# Nanobody swaps against a Sel1 repeat protein

The target was a Sel1 repeat protein from Acidovorax sp. Leaf78, possibly a single domain of it. The site lay mainly on helices in the C-terminal half of the sequence, where hydrophobic and charged side chains mingled.

Target sequence: MMNLGFFYDEGLGTPASKHLAKIWYRKARHAGDFVASNNLAILFRERHAHRSSFHWFRKAALDGDGDAWVELAKCHLKGSGTSLSAARARECLRRAMRSRFITPAGREEAQALLRVQGVLQSLRYRRS

Starting nanobody: QVQLVESGGGLVQAGGSLRLSCAASGYTPGIALIGWYRQAPGKERELVAGIVVIIDKTYYADSVKGRFTISRDNAKNTVYLQMNSLKPEDTAVYYCAALLKKTPGGPYWGQGTQVTVSS

Here is the predicted structure of the unmutated complex.
């Protein structure tokens, strides 16, 4: 996807082609921004610096990375780098589902976690 | 797709123990949640214990915390429910259940196994 911007910029020479190249350059630059944040988040997680890892996943997510929204949801469900919050996890998953920049695997996982949360809420309502 | 077969139910005295097993077969890597529900006569089916595979975390209903333990043996594709300090109110049909990552809707269900706790 990133390489299409360079292809359109160099190869086609039409006004429509140049417009498409601008669109692809913006998508490529934007994706590059949250890829760097995502990589930092993973590095901090590997070092067990969970608060820092959460911060960089949050930055990637706010920059439009739908897969980072899924990682934030997992953090909220586990209390990793943040407090436990089913409500915040659910909001992160909804944002993941609306993201334009999410992998098929990330979308599948977000959908599965939303269904799991529905099931787990029955435990909270059934306590006596 | 996924098949779930329960075993280990039976009749037991109050205060006793049972261990339920759920053998999973088919496409088990696609499981998002696997666990145990129960249904007593005249009541709705309720989640008792589960493993959320995606985050590797166990969950329990408040009514069974400290008495029941869910565990998994990945080599055998089997989930266990160790039930200790059983009470007559634990009497129910126990169902193994799995939610899949890709398939929307409710869980795949096993056939159920009866647990009866006498006083």

All structures were computed, and every statement about binding is a prediction drawn from a modelled interface, not a measurement. Residues are numbered sequentially along each chain, not by an antibody scheme. Each trial swapped binder residues in the working design, the best up to that point, and was compared with it.

## Lys101 to Pro

Lys101 in CDR3 lay against target Glu108 and Ala112, and its backbone hydrogen-bonded to target Arg115. With Pro, predicted binding was essentially unchanged, and the swap was not kept. Pro lost Glu108 but retained the other contacts, suggesting that the lysine side chain was dispensable.

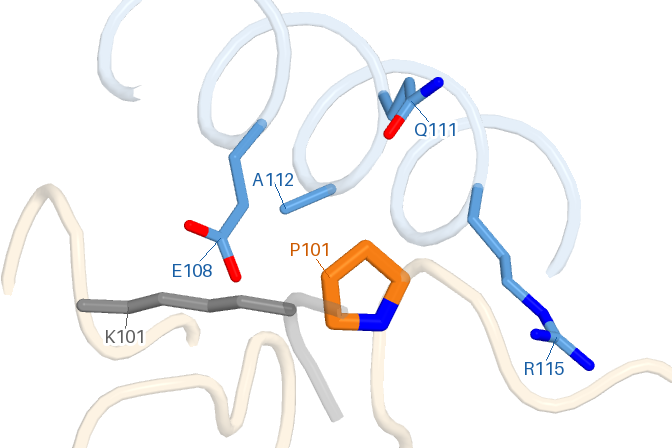
Lys101 (gray) to Pro (orange), with target Glu108, Gln111, Ala112 and Arg115 in blue. Each close-up shows one of several predicted models, with close polar atoms joined by dashes; the text counts only contacts that most of the models share.

## Val53 to Arg

Val53 in CDR2 made no consistent target contact. The calculation strongly disfavored Arg and could not place the binder reliably. The contacts did not explain this.

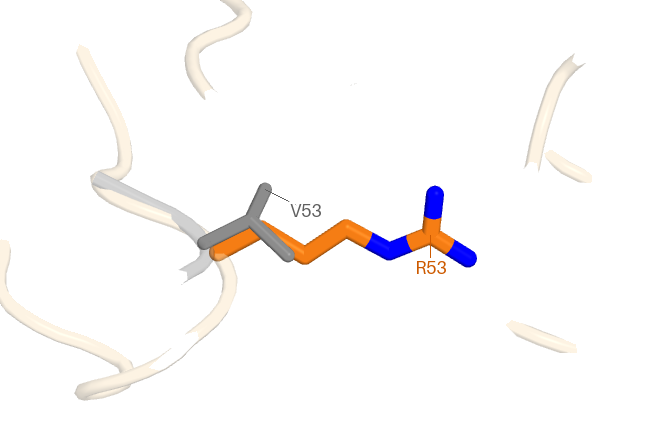
Val53 to Arg, overlaid on the earlier pose, with no target residue close enough to draw.

## Tyr59 to Gln

Tyr59 in CDR2 rested on target Leu120. The Gln variant was predicted to bind much more weakly. Its placement was uncertain, perhaps because a polar amide covered the leucine poorly.

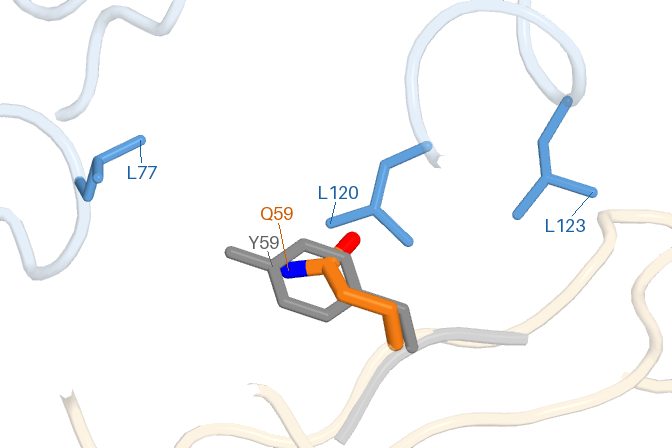
Tyr59 to Gln beside target Leu77, Leu120 and Leu123.

## Lys102 to Tyr

Lys102 in CDR3 contacted target Glu108. Tyr scored far below the working design. No dependable pose emerged, possibly because a bulky, neutral ring suited the acidic neighbor less than a flexible amine did.

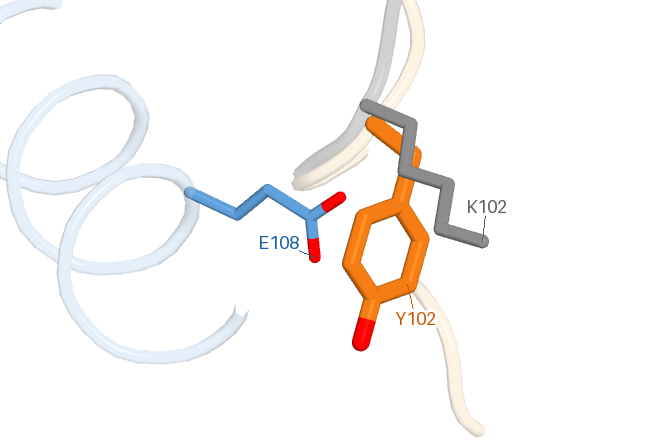
Lys102 to Tyr beside target Glu108.

## Lys102 to Arg

The same lysine, against target Glu108, became Arg. By the model, this variant was less likely to bind. Its pose was also unresolved, suggesting that lysine's shape mattered as well as its charge.

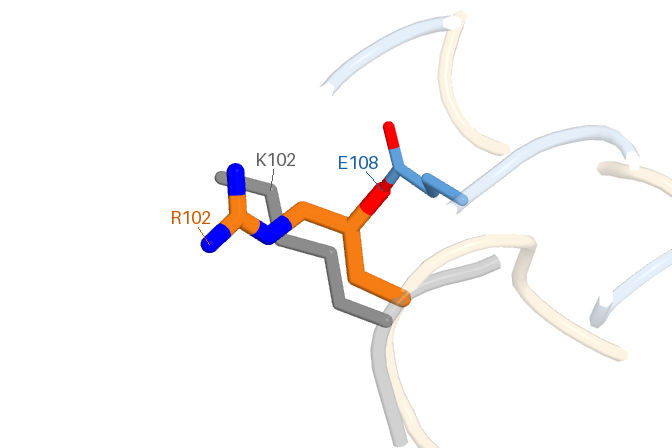
Lys102 to Arg beside target Glu108.

## Leu99 to Trp

Leu99 in CDR3 touched target Val119. Trp scored about level with it, and Leu stayed. The ring still met Val119, and binder Lys101 gained a salt bridge to target Glu109. A larger hydrophobic group apparently fitted without net benefit.

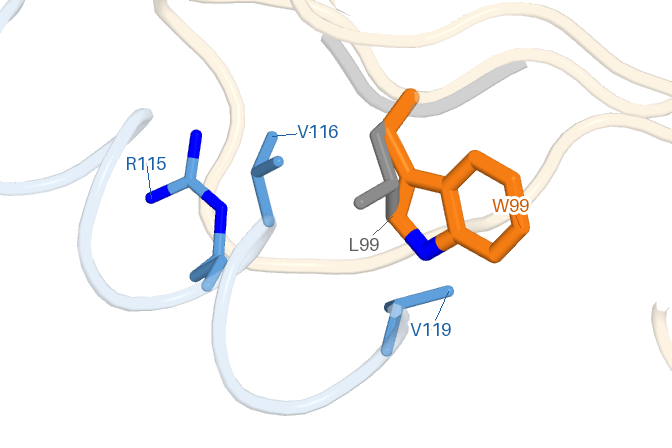
Leu99 to Trp near target Arg115, Val116 and Val119.

## Ala32 to Trp

Ala32 in CDR1 only grazed target Ala112 and Val116. With Trp, the modelled interface deteriorated sharply. The binder had no reliable placement, probably because the indole lacked room against the helix.

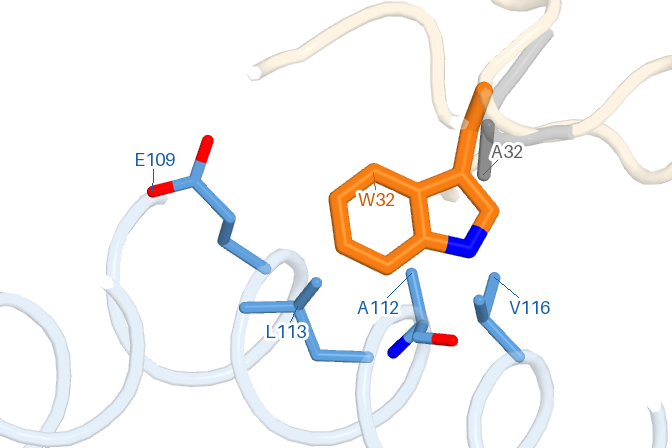
Ala32 to Trp, overlaid on the earlier pose, near target Glu109, Ala112, Leu113 and Val116.

## Tyr59 to Trp

Tyr59, the partner of target Leu120, became Trp. Predicted binding was much weaker. The pose was uncertain, suggesting that aromatic character could not make up for a different size and shape.

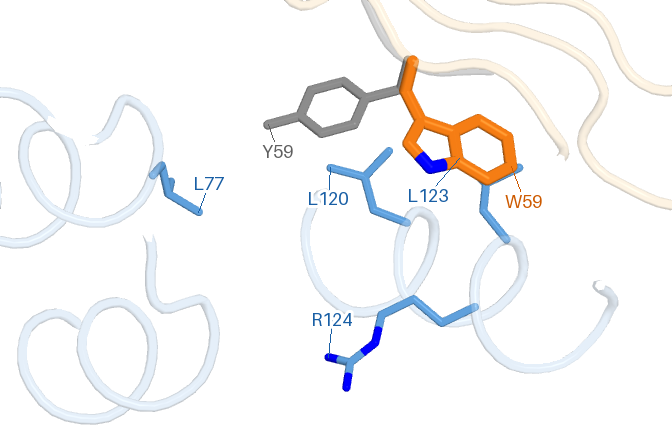
Tyr59 to Trp, overlaid on the earlier pose, near target Leu77, Leu120, Leu123 and Arg124.

## Ile54 to Asn

Ile54 in CDR2 sat against target Glu109 and Leu113. Asn was heavily disfavored by the calculation. No clear pose remained, plausibly because a polar group replaced the hydrophobic cover over Leu113.

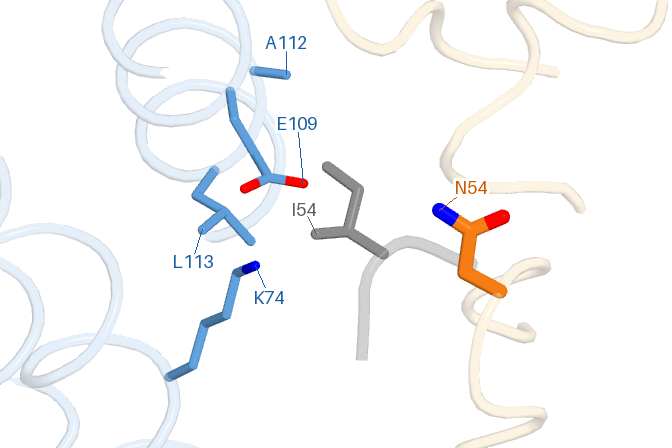
Ile54 to Asn, overlaid on the earlier pose, near target Lys74, Glu109, Ala112 and Leu113.

## Val53 to Arg, Lys101 to Pro and Thr103 to Glu

Val53 had no regular partner, Lys101 contacted target Glu108, Ala112 and Arg115, and Thr103 in CDR3 brushed that arginine. Together, the three swaps were predicted to tighten binding, and the variant replaced the starting nanobody as the working design.

Arg53 made no steady contact, while Pro101 kept target Ala112 and the backbone bond to target Arg115. Binder Glu103 and Gly105 gained backbone hydrogen bonds to Arg115 as binder Leu100 lost its own, and binder Lys102 formed a salt bridge with target Glu108. CDR3 may have settled more favorably around the arginine. No single swap could be credited: alone, Arg53 had been strongly disfavored and Pro101 neutral, and Glu103 was untested.

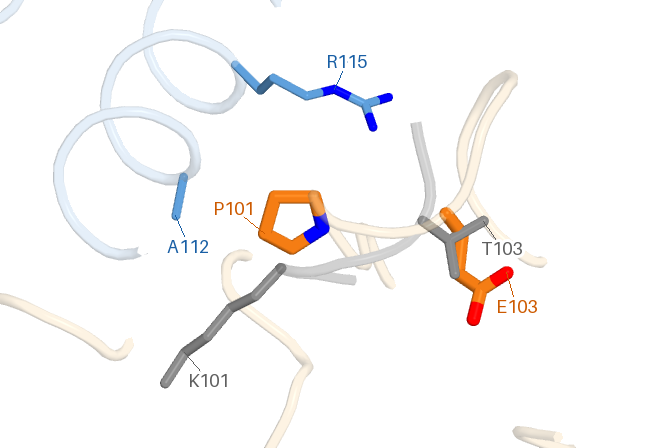
Lys101 to Pro and Thr103 to Glu near target Ala112 and Arg115, with the old binder overlaid on the new pose.

## Ile54 to Leu

Ile54 still met target Glu109 and Leu113. The modelled interface improved with Leu, which was carried forward. Leu kept both partners, and binder Ala32 now rested on target Ala112. Moving the branch point probably refined the fit while preserving aliphatic character.

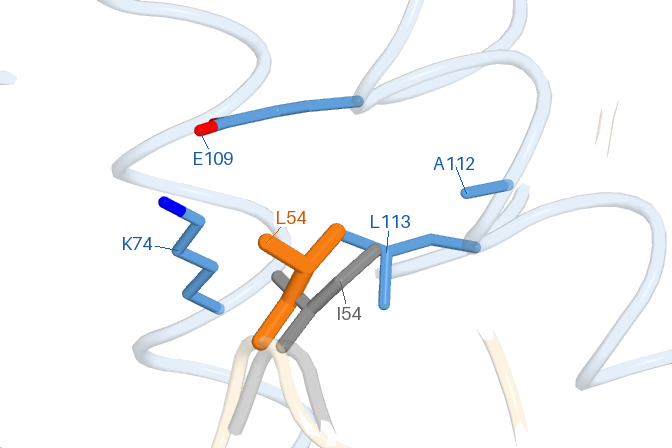
Ile54 to Leu among target Lys74, Glu109, Ala112 and Leu113.

## Glu103 to Asn

Glu103 hydrogen-bonded through its backbone to target Arg115. The Asn variant scored below the working design. Asn held no steady contact, and binder Lys102 lost its packing against target Glu108. Glutamate's negative charge may have helped hold the loop near the arginine.

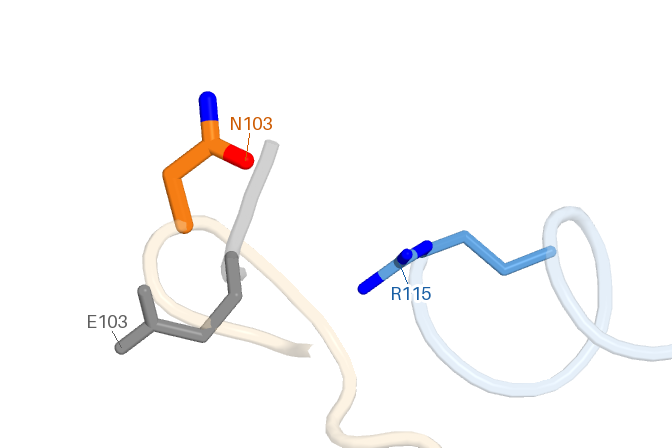
Glu103 to Asn beside target Arg115.

## Leu33 to Gln

Leu33 in CDR1 lay on target Val116 at this stage. Gln made binding much less likely, by the model. The binder could not be placed with confidence, consistent with a cost for burying an amide on a hydrophobic helix face.

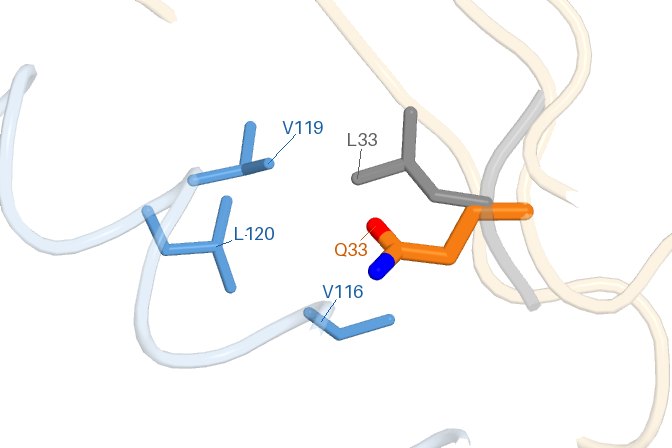
Leu33 to Gln, overlaid on the earlier pose, near target Val116, Val119 and Leu120.

## Tyr59 to Met

Tyr59 continued to cover target Leu120. The Met variant was predicted to bind far more weakly. Met still reached Leu120, but binder Ala32 no longer packed against target Ala112. Taken with Gln and Trp, this suggested a need for tyrosine's particular shape.

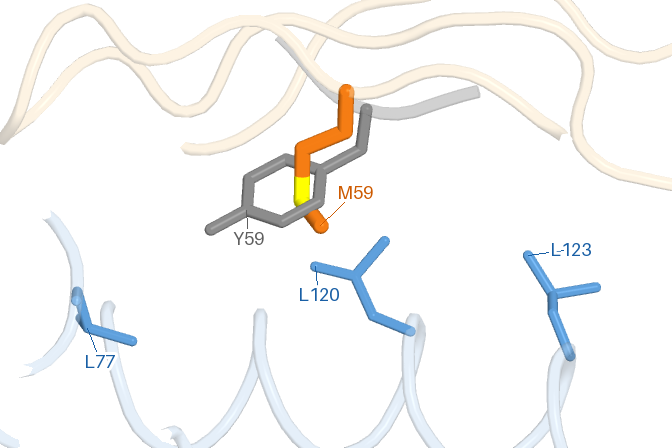
Tyr59 to Met beside target Leu77, Leu120 and Leu123.

## Leu54 to Tyr, Lys57 to Leu and Gly105 to Asp

Leu54 contacted target Glu109 and Leu113, Lys57 in CDR2 hydrogen-bonded to the backbone of target Leu77, and the Gly105 backbone bonded to target Arg115. The combination scored far below the working design and gave no trustworthy pose. Crowding at 54, loss of the amine at 57 or a constrained backbone at 105 could each have contributed.

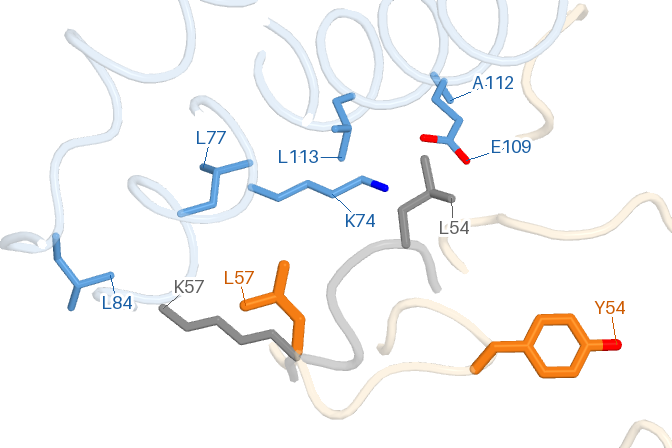
Leu54 to Tyr and Lys57 to Leu, overlaid on the earlier pose, near target Lys74, Leu77, Leu84, Glu109 and Leu113.

## Pro107 to Leu

Pro107 in CDR3 had no persistent target contact. The calculation favored Leu, and it entered the working design. Leu lightly touched target Val119, while binder Ala32 lost its packing against target Ala112. These small changes hardly explained the gain, though removing proline's constraint may have eased the loop.

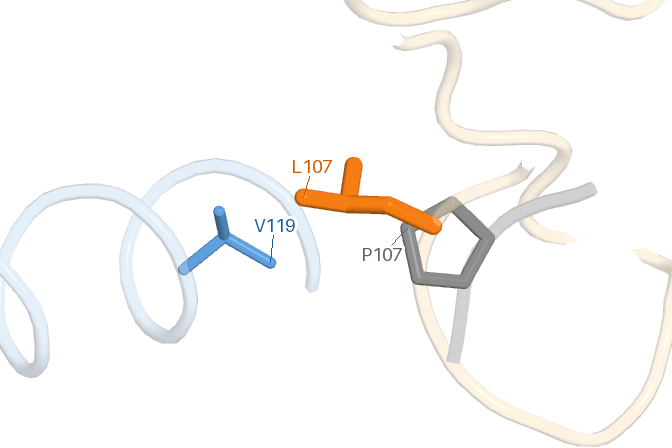
Pro107 to Leu beside target Val119.

## Leu54 to His, Leu100 to Ile and Gly105 to Ser

Leu54 lay against target Glu109 and Leu113, while in CDR3 Leu100 skimmed target Arg115 and the Gly105 backbone bonded to it. Predicted binding fell steeply with the three swaps. The pose was unresolved; a polar ring at 54 or a disturbed CDR3 was a plausible cause, but the effects could not be separated.

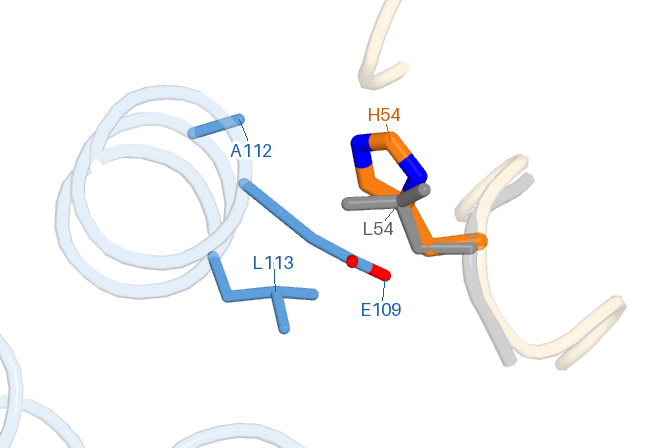
Leu54 to His near target Glu109, Ala112 and Leu113.

## The final design

The best design carried Val53 to Arg, Ile54 to Leu, Lys101 to Pro, Thr103 to Glu and Pro107 to Leu. It was predicted to bind far more tightly than the starting nanobody, with a confidently modelled interface.

Final sequence: QVQLVESGGGLVQAGGSLRLSCAASGYTPGIALIGWYRQAPGKERELVAGIVRLIDKTYYADSVKGRFTISRDNAKNTVYLQMNSLKPEDTAVYYCAALLPKEPGGLYWGQGTQVTVSS

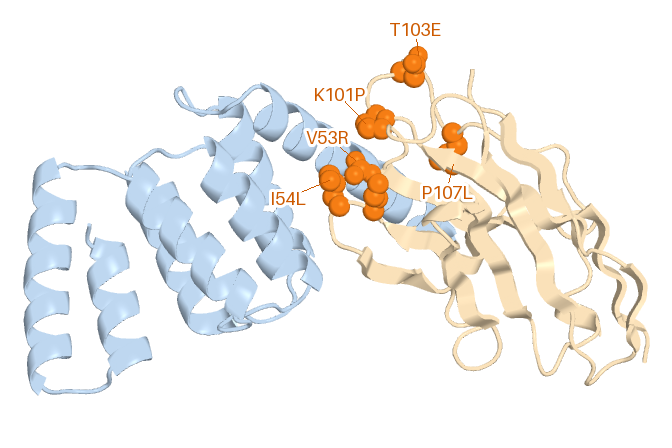
The final complex, with the target pale blue, the binder pale orange and the swapped side chains as orange spheres.

## What this target wants from a binder

The predictions favored closely fitted hydrophobic side chains along the target helix: binder Leu54 on target Leu113, Tyr59 on target Leu120, and Leu33 by target Val116 and Val119. Binder position 99 accepted Leu or Trp. Binder Val52, Leu47 and Ile55 covered target Val116, Leu123 and Leu77, respectively, and framework Glu46 and Asp62 formed salt bridges with target Arg126 and Arg127, although none of these was varied.

In CDR3, the predictions favored Lys102 opposite target Glu108, backbone hydrogen bonds from Pro101, Glu103 and Gly105 to target Arg115, and Leu over Pro at 107. They argued against Trp at binder position 32, polar amides at 33, 54 or 103, and every replacement tried for Tyr59 or Lys102. Arg53 was tolerated only alongside the CDR3 swaps, so a swap's predicted value could depend on the rest of the design.